Designing a nanobody against a Maricaulis RelE/ParE toxin

The target is a type II toxin-antitoxin system RelE/ParE family toxin from Maricaulis, or possibly one domain of it.

Target sequence: MSRPLVQQKAADADLLAAVDYYVLEAGEPVALRFVEAFGAACNHIAEWPETGSSRFGADLGLPGLRHWRIEGFPYAVFYIAHADQIDIWRVLHLGSDIPAWMIDP

Starting nanobody, numbered sequentially along the chain: QVQLQESGGGLVQPGGSLRLSCAASGSTSSFLIMGWYRQAPGKQRELVAAITSGGTPLYADSVKGRFTISRDNAKNTVYLQMNSLKPEDTAVYYCTALSSEYLRQYWGQGTQVTVSS

Folding the sequences together gives this model.
Amino acid sequence: MSRPLVQQKAADADLLAAVDYYVLEAGEPVALRFVEAFGAACNHIAEWPETGSSRFGADLGLPGLRHWRIEGFPYAVFYIAHADQIDIWRVLHLGSDIPAWMIDP
Amino acid sequence: QVQLQESGGGLVQPGGSLRLSCAASGSTSSFLIMGWYRQAPGKQRELVAAITSGGTPLYADSVKGRFTISRDNAKNTVYLQMNSLKPEDTAVYYCTALSSEYLRQYWGQGTQVTVSS
Repeated sequence: MSRPLVQQKAADADLLAAVDYYVLEAGEPVALRFVEAFGAACNHIAEWPETGSSRFGADLGLPGLRHWRIEGFPYAVFYIAHADQIDIWRVLHLGSDIPAWMIDP
Repeated sequence: QVQLQESGGGLVQPGGSLRLSCAASGSTSSFLIMGWYRQAPGKQRELVAAITSGGTPLYADSVKGRFTISRDNAKNTVYLQMNSLKPEDTAVYYCTALSSEYLRQYWGQGTQVTVSS
């Protein structure tokens, strides 16, 4: 049984900012593909939360922090899986300063 | 618990117009993204339009300039105005919504759109 995903307000803002970015820089069809890929990533996290990379967790002092890449885009969904829910923390560009965004969003 | 109900499909001639509606019930949460997929027989489902909670519309190349998506956040309702319809637009159209509460994609039952002379 998949756990409910609980999205933080920062992750909502991250998603909407990324959509606006692609609309401006690549056009609406690319932004639409981004939205579709984001949904697929969330579906994957809901079903297979333990498959995400834990690369940043130890360095940030955030045990359990994982991320799953949004296929076809340089963005990832950052989350923590708890026993009873999955917290979606951020949606960040992988070329950005991930530690800076996690510490001082 | 979230249920999506489409309406507005039907039979039209090429060059005609239809307006689809989709109302969400069973939740008071806002949806981050609402949109429309379509599926023609023997084809994969295609996301043709989406709109964010902030009102930013997004279109596939195949419908840009002909379709207009809009939403009424107070009613949790999304609309698709389809103009200059072509036989290639013939499909079952499914409403979809991405809930912020559960980050889950919900689907309607579909409404048939047929463009034929």

Every structure and binding outcome here comes from computational prediction, and none has been measured.

Round 1 puts p.Ser53Gly into CDR2, and its predicted effect is to weaken binding sharply. Ser53 only grazes the target's Leu16, yet the glycine variant has no reliable placement on the target. Glycine may make the loop too flexible. The starting design remains the template, the best design so far, on which each round builds.

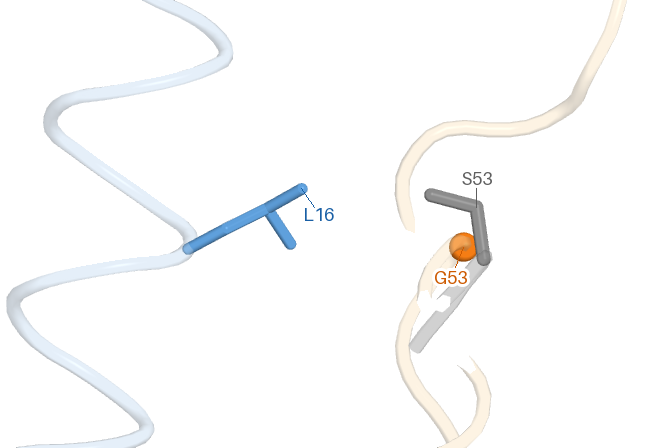
The p.Ser53Gly variant laid onto the earlier pose near Leu16, with the old side chain gray, the new one orange and target residues blue. The close-ups each come from a single predicted structure, whose polar contacts are dashed; some don't hold up in repeat predictions, and the text doesn't count them.

Once round 2 introduces p.Thr56Ser in CDR2 and p.Arg104His in CDR3, the predicted interaction weakens greatly. In the template, Thr56 hydrogen bonds to the target's Asp20 and Arg104 to its Ser2. The variant cannot be positioned with confidence, and either substitution could be responsible. Both are dropped.

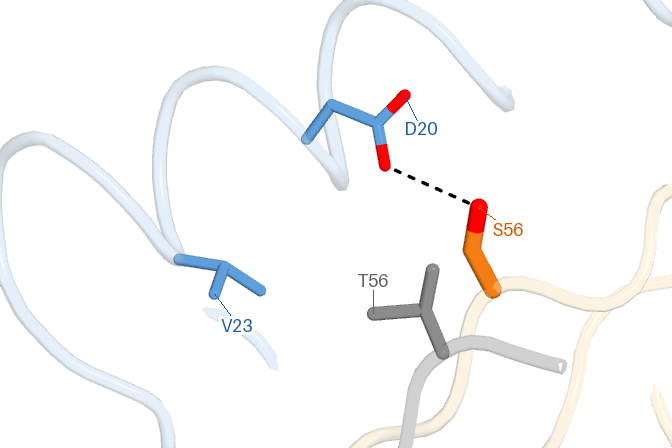
Position 56 with p.Thr56Ser, beside the target's Asp20 and Val23.

In round 3, the modeled complex suggests that p.Pro57Phe in CDR2 and p.Ser100Asn in CDR3 together loosen binding severely. Pro57 just brushes the target's Glu28, and Ser100 its Gln7 and Asp12. Such faint contacts do not explain why the variant finds no dependable pose. The template stays.

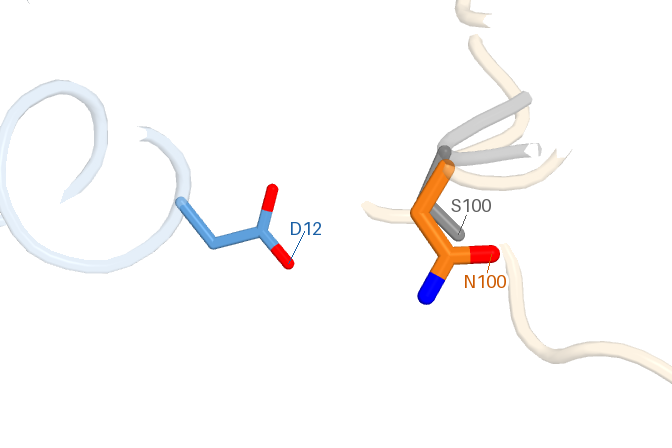
Position 100 with p.Ser100Asn, beside the target's Asp12.

Predicted binding by round 4's p.Glu101Gly variant far surpasses that of the template. Glu101, in CDR3, makes only glancing contact with the target's Leu5 and Val6, whereas Gly101 forms a backbone-to-backbone hydrogen bond with Gln7 on the same strand. Shedding the side chain probably lets the loop lie against that strand. Although the binder's Leu103 loses contact with the target's Ile88, this variant becomes the template.

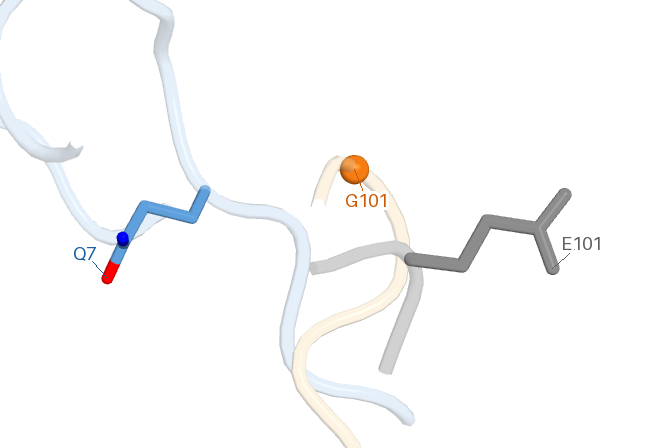
Position 101 with p.Glu101Gly, beside the target's Gln7.

Round 5's p.Pro57Lys is predicted to be affinity-reducing. A lysine might pair with the target's Glu28, but like proline it hardly reaches it. Elsewhere, the binder's Tyr102 leaves the target's Val6, while other contacts appear, including a hydrogen bond from binder Ser100 to target Asp12. Proline's rigidity may matter more than these exchanges, and it is retained.

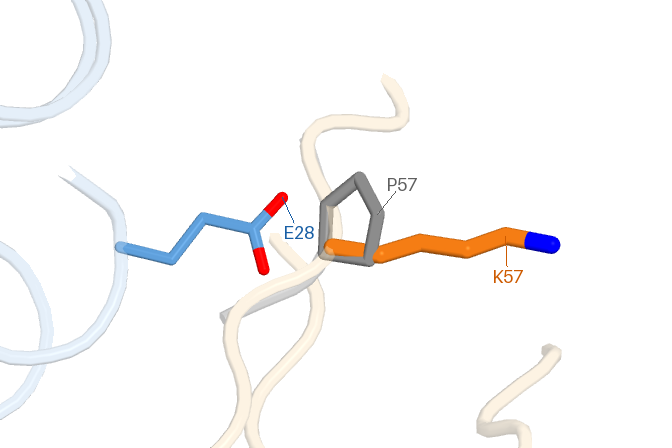
Position 57 with p.Pro57Lys, beside the target's Glu28.

Introduce p.Leu58Ile in CDR2 and p.Leu103Trp in CDR3, as round 6 does, and you get a steep decline in predicted binding. Leu58 rests against the target's Val19, Ala31 and Leu32; isoleucine trades Val19 for Val23 and Glu28. Trp103 reaches more hydrophobic target residues, including Ala11, Ile88 and Val91, and hydrogen bonds to Asp12, but gives up the backbone hydrogen bond that Leu103 makes with the target's Leu5. Neither substitution is kept.

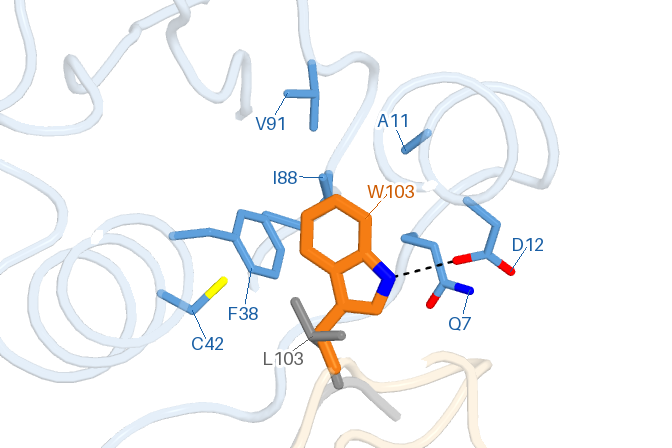
Position 103 with p.Leu103Trp, among the target's Gln7, Ala11, Asp12, Phe38, Cys42, Ile88 and Val91.

Round 7 tries p.Pro57Phe alone, and what it does to modeled binding is weaken it greatly. The ring makes no more of the target's Glu28 than proline does. Despite gains elsewhere, binder Asp61 loses target Pro29, and CDR3 loses its contact with Val6 and its backbone bond to Leu5. With lysine also unfavorable, Pro57 seems to hold the binder in shape, and it stays.

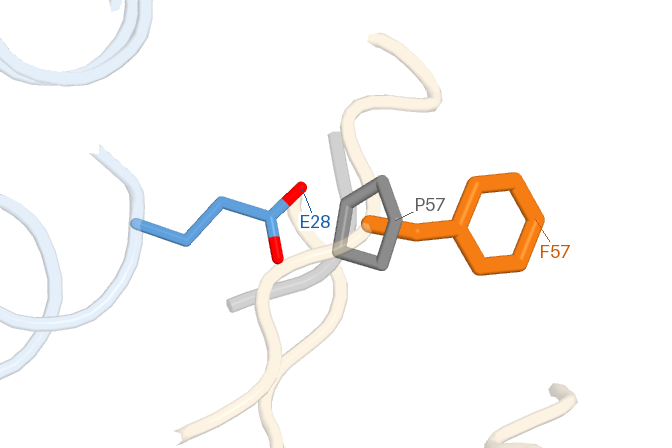
Position 57 with p.Pro57Phe, beside the target's Glu28.

Once p.Leu103Trp is introduced by itself in round 8, the predicted interaction persists essentially unaltered. This time tryptophan preserves the backbone bond to the target's Leu5 and the contacts with Gln7, Phe38 and Cys42, adding Gly39. The bulk is tolerated without clear benefit, so the template keeps leucine. Round 6's decline therefore points to Ile58, alone or in combination with tryptophan.

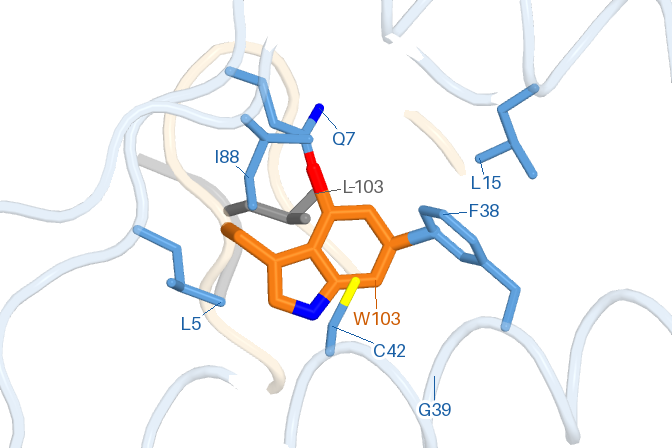
Position 103 with p.Leu103Trp, among the target's Leu5, Gln7, Leu15, Phe38, Gly39, Cys42 and Ile88.

For round 9, modeling suggests that p.Ala50Pro loosens binding drastically. Ala50, at the start of CDR2, lightly touches the target's Leu32, and the proline variant has no trustworthy pose. Proline cannot donate a backbone hydrogen bond and may distort the nanobody here. Alanine stays.

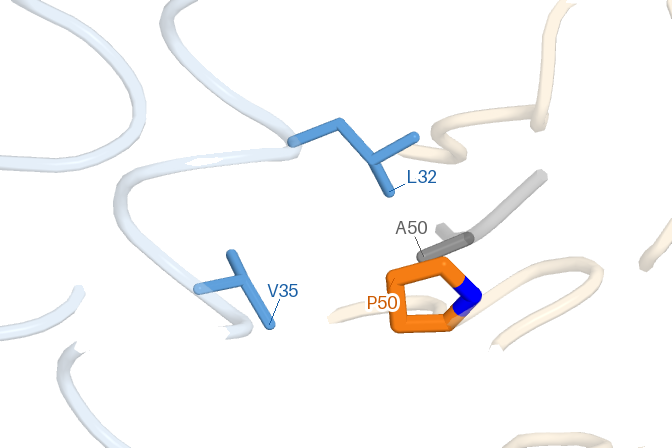
Position 50 with p.Ala50Pro, beside the target's Leu32 and Val35.

Predicted binding by round 10's p.Thr56Asn variant trails far behind the template's. Both threonine and asparagine hydrogen bond to the target's Asp20. Elsewhere, binder Tyr37 gains contact with target Glu36 and binder Tyr102 loses Val6. These small shifts do not account for so large a drop. Threonine remains.

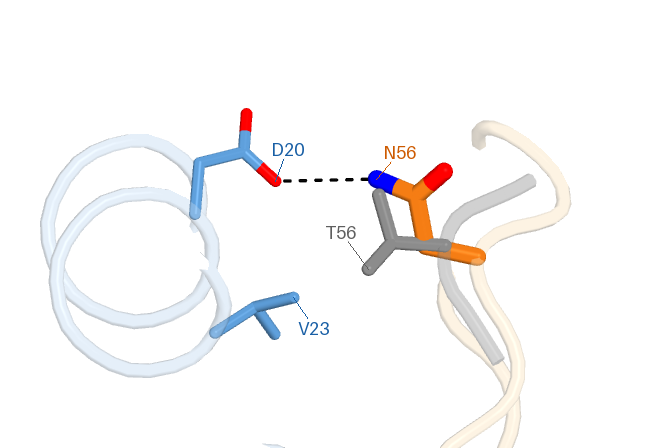
Position 56 with p.Thr56Asn, beside the target's Asp20 and Val23.

Round 11 pairs p.Leu32Tyr in CDR1 with p.Thr56Tyr, and the prediction is strongly affinity-reducing. The binder's Leu32 normally lies against the target's Asp12, while Thr56 bonds to Asp20. With two tyrosines, no convincing complex emerges. Either ring could crowd the target's helix, and both are discarded.

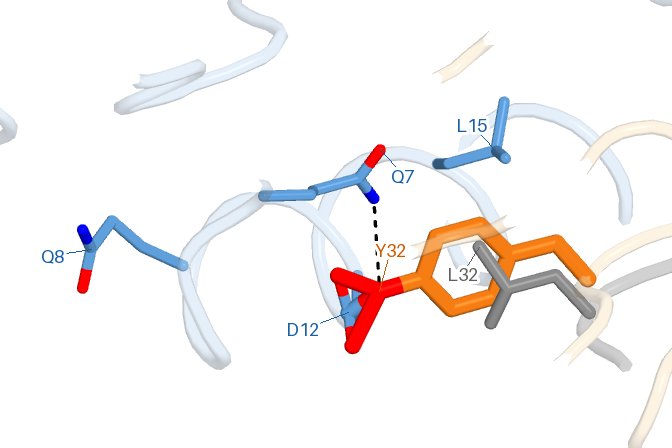
Position 32 with p.Leu32Tyr, near the target's Gln7, Gln8, Asp12 and Leu15.

Introduce p.Gly54Arg in CDR2 and p.Leu103Arg in round 12, and you get an improvement in predicted binding. Gly54 has no consistent contact, but Arg54 lies along the target's Leu16 and forms a salt bridge with Asp20, suiting a helix with neighboring hydrophobic and acidic residues. Arg103 gives up the target's Gln7 and Phe38 while keeping Cys42 and the backbone bond to Leu5. The salt bridge is a plausible contributor, though the credit cannot be divided. Both arginines enter the template.

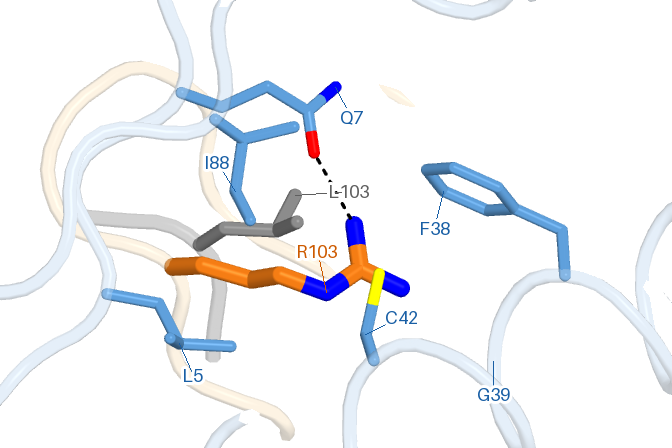
Position 103 with p.Leu103Arg, among the target's Leu5, Gln7, Phe38, Gly39, Cys42 and Ile88.

What round 13's p.Tyr59His does to predicted binding is strengthen it. Tyr59, in CDR2, simply leans on the target's Glu28, whereas His59 hydrogen bonds to it through both backbone and side chain. The smaller polar ring appears to suit this acid well enough to outweigh a lost salt bridge between binder Lys64 and the same Glu28. His59 joins the template.

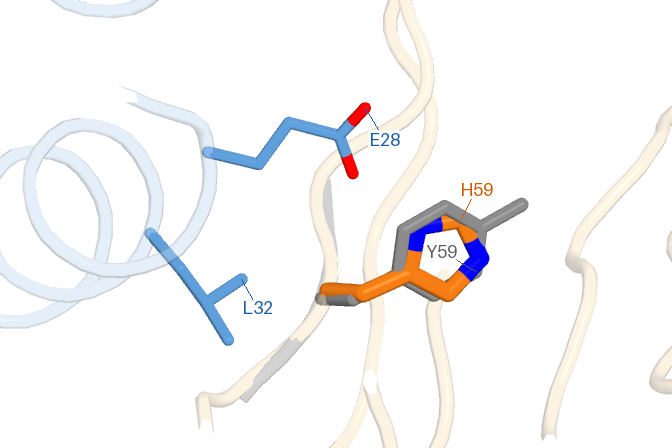
Position 59 with p.Tyr59His, beside the target's Glu28 and Leu32.

Once round 14 introduces p.Thr56Arg, the modeled interaction stays about the same. Threonine's hydrogen bond to the target's Asp20 becomes a salt bridge, and the arginine also meets Val23. Binder Arg54 already pairs with Asp20, so a second positive charge may add little. The template is unchanged.

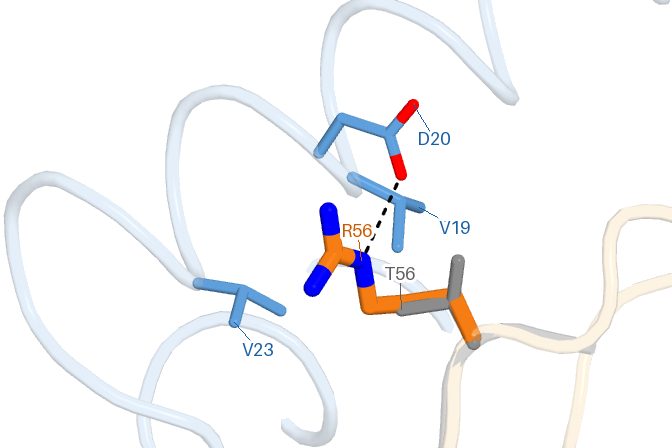
Position 56 with p.Thr56Arg, beside the target's Val19, Asp20 and Val23.

In round 15, the modeled complex suggests that p.His59Tyr with p.Arg103Trp loosens binding substantially. Tyrosine forfeits both hydrogen bonds to the target's Glu28. Tryptophan lies among the target's Ala11, Phe38, Ile88 and Val91 and bonds to Gln7 and Asp12, but loses the backbone bond to Leu5, as in round 6. Both losses may contribute, and the pair is dropped.

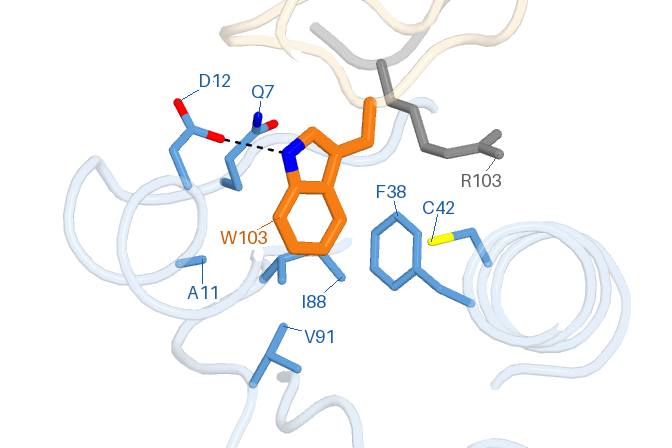
Position 103 with p.Arg103Trp, among the target's Gln7, Ala11, Asp12, Phe38, Cys42, Ile88 and Val91.

With p.Arg54Phe and p.His59Tyr in round 16, predicted binding falls well short of the template's. Phe54 still covers the target's Leu16 but cannot form the salt bridge to Asp20. Tyr59 again replaces hydrogen bonds to the target's Glu28 with simple contact. Binder Lys64 recovers its salt bridge to Glu28, apparently too little compensation, so the template stands.

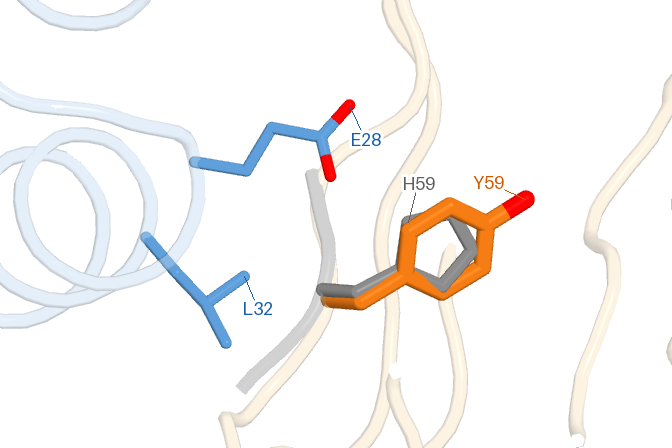
Position 59 with p.His59Tyr, beside the target's Glu28 and Leu32.

Round 17's combination of p.Arg54Gly and p.Arg103Tyr is predicted to be affinity-reducing. Glycine gives up the target's Leu16 and Asp20. Tyr103 touches a broader patch, including the target's Phe38 and Ile88, and hydrogen bonds to Asp12, but lacks the backbone bond to Leu5. Either loss could explain the decline, and neither substitution is kept.

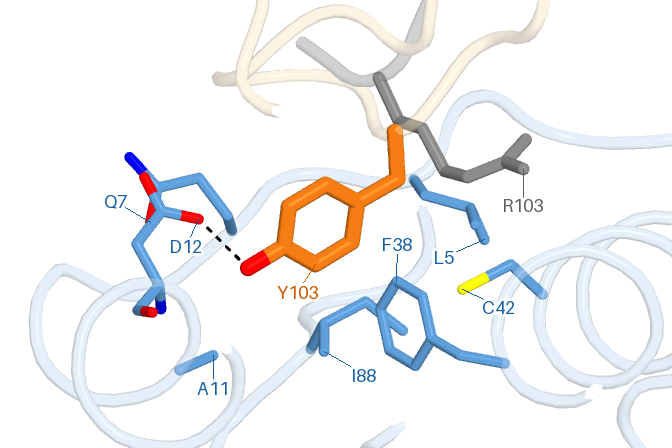
Position 103 with p.Arg103Tyr, among the target's Leu5, Gln7, Ala11, Asp12, Phe38, Cys42 and Ile88.

The best design overall is the round 13 template, carrying p.Gly54Arg, p.Tyr59His, p.Glu101Gly and p.Leu103Arg. Its interface is modeled with confidence, and its predicted binding is far better than the starting nanobody's.

Final sequence: QVQLQESGGGLVQPGGSLRLSCAASGSTSSFLIMGWYRQAPGKQRELVAAITSRGTPLHADSVKGRFTISRDNAKNTVYLQMNSLKPEDTAVYYCTALSSGYRRQYWGQGTQVTVSS

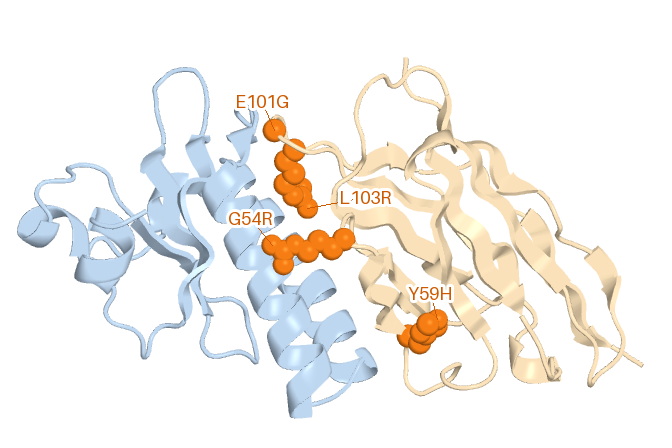
The whole final complex, with the target pale blue, the binder pale orange and side chains that differ from the start as orange spheres.

The predictions favor a binder that meets the target's Leu5 to Gln7 strand backbone to backbone. That calls for glycine at binder position 101 and a residue at 103 that preserves the bond to Leu5, as leucine and arginine do. Aromatic rings at 103 bring no clear gain, and every modeled complex that loses this bond fares worse, though always with other changes present.

On the target's helices, the predictions favor polar partners for the acids: Arg54 and Thr56 for Asp20, His59 for Glu28, and framework Tyr37 for Glu36. Arginine is also tolerated at 56, while asparagine is not. Nearby, aliphatic side chains cover the hydrophobic surface, with binder Leu32 on target Leu16, Ile33 on Val35, Leu47 on target Leu32, and Leu58 on Val19, Ala31 and Leu32.

Finally, the predictions argue against disturbing CDR2 with glycine at 53, proline at 50, or lysine or phenylalanine in place of Pro57. These positions scarcely touch the target, but they probably support the residues that do.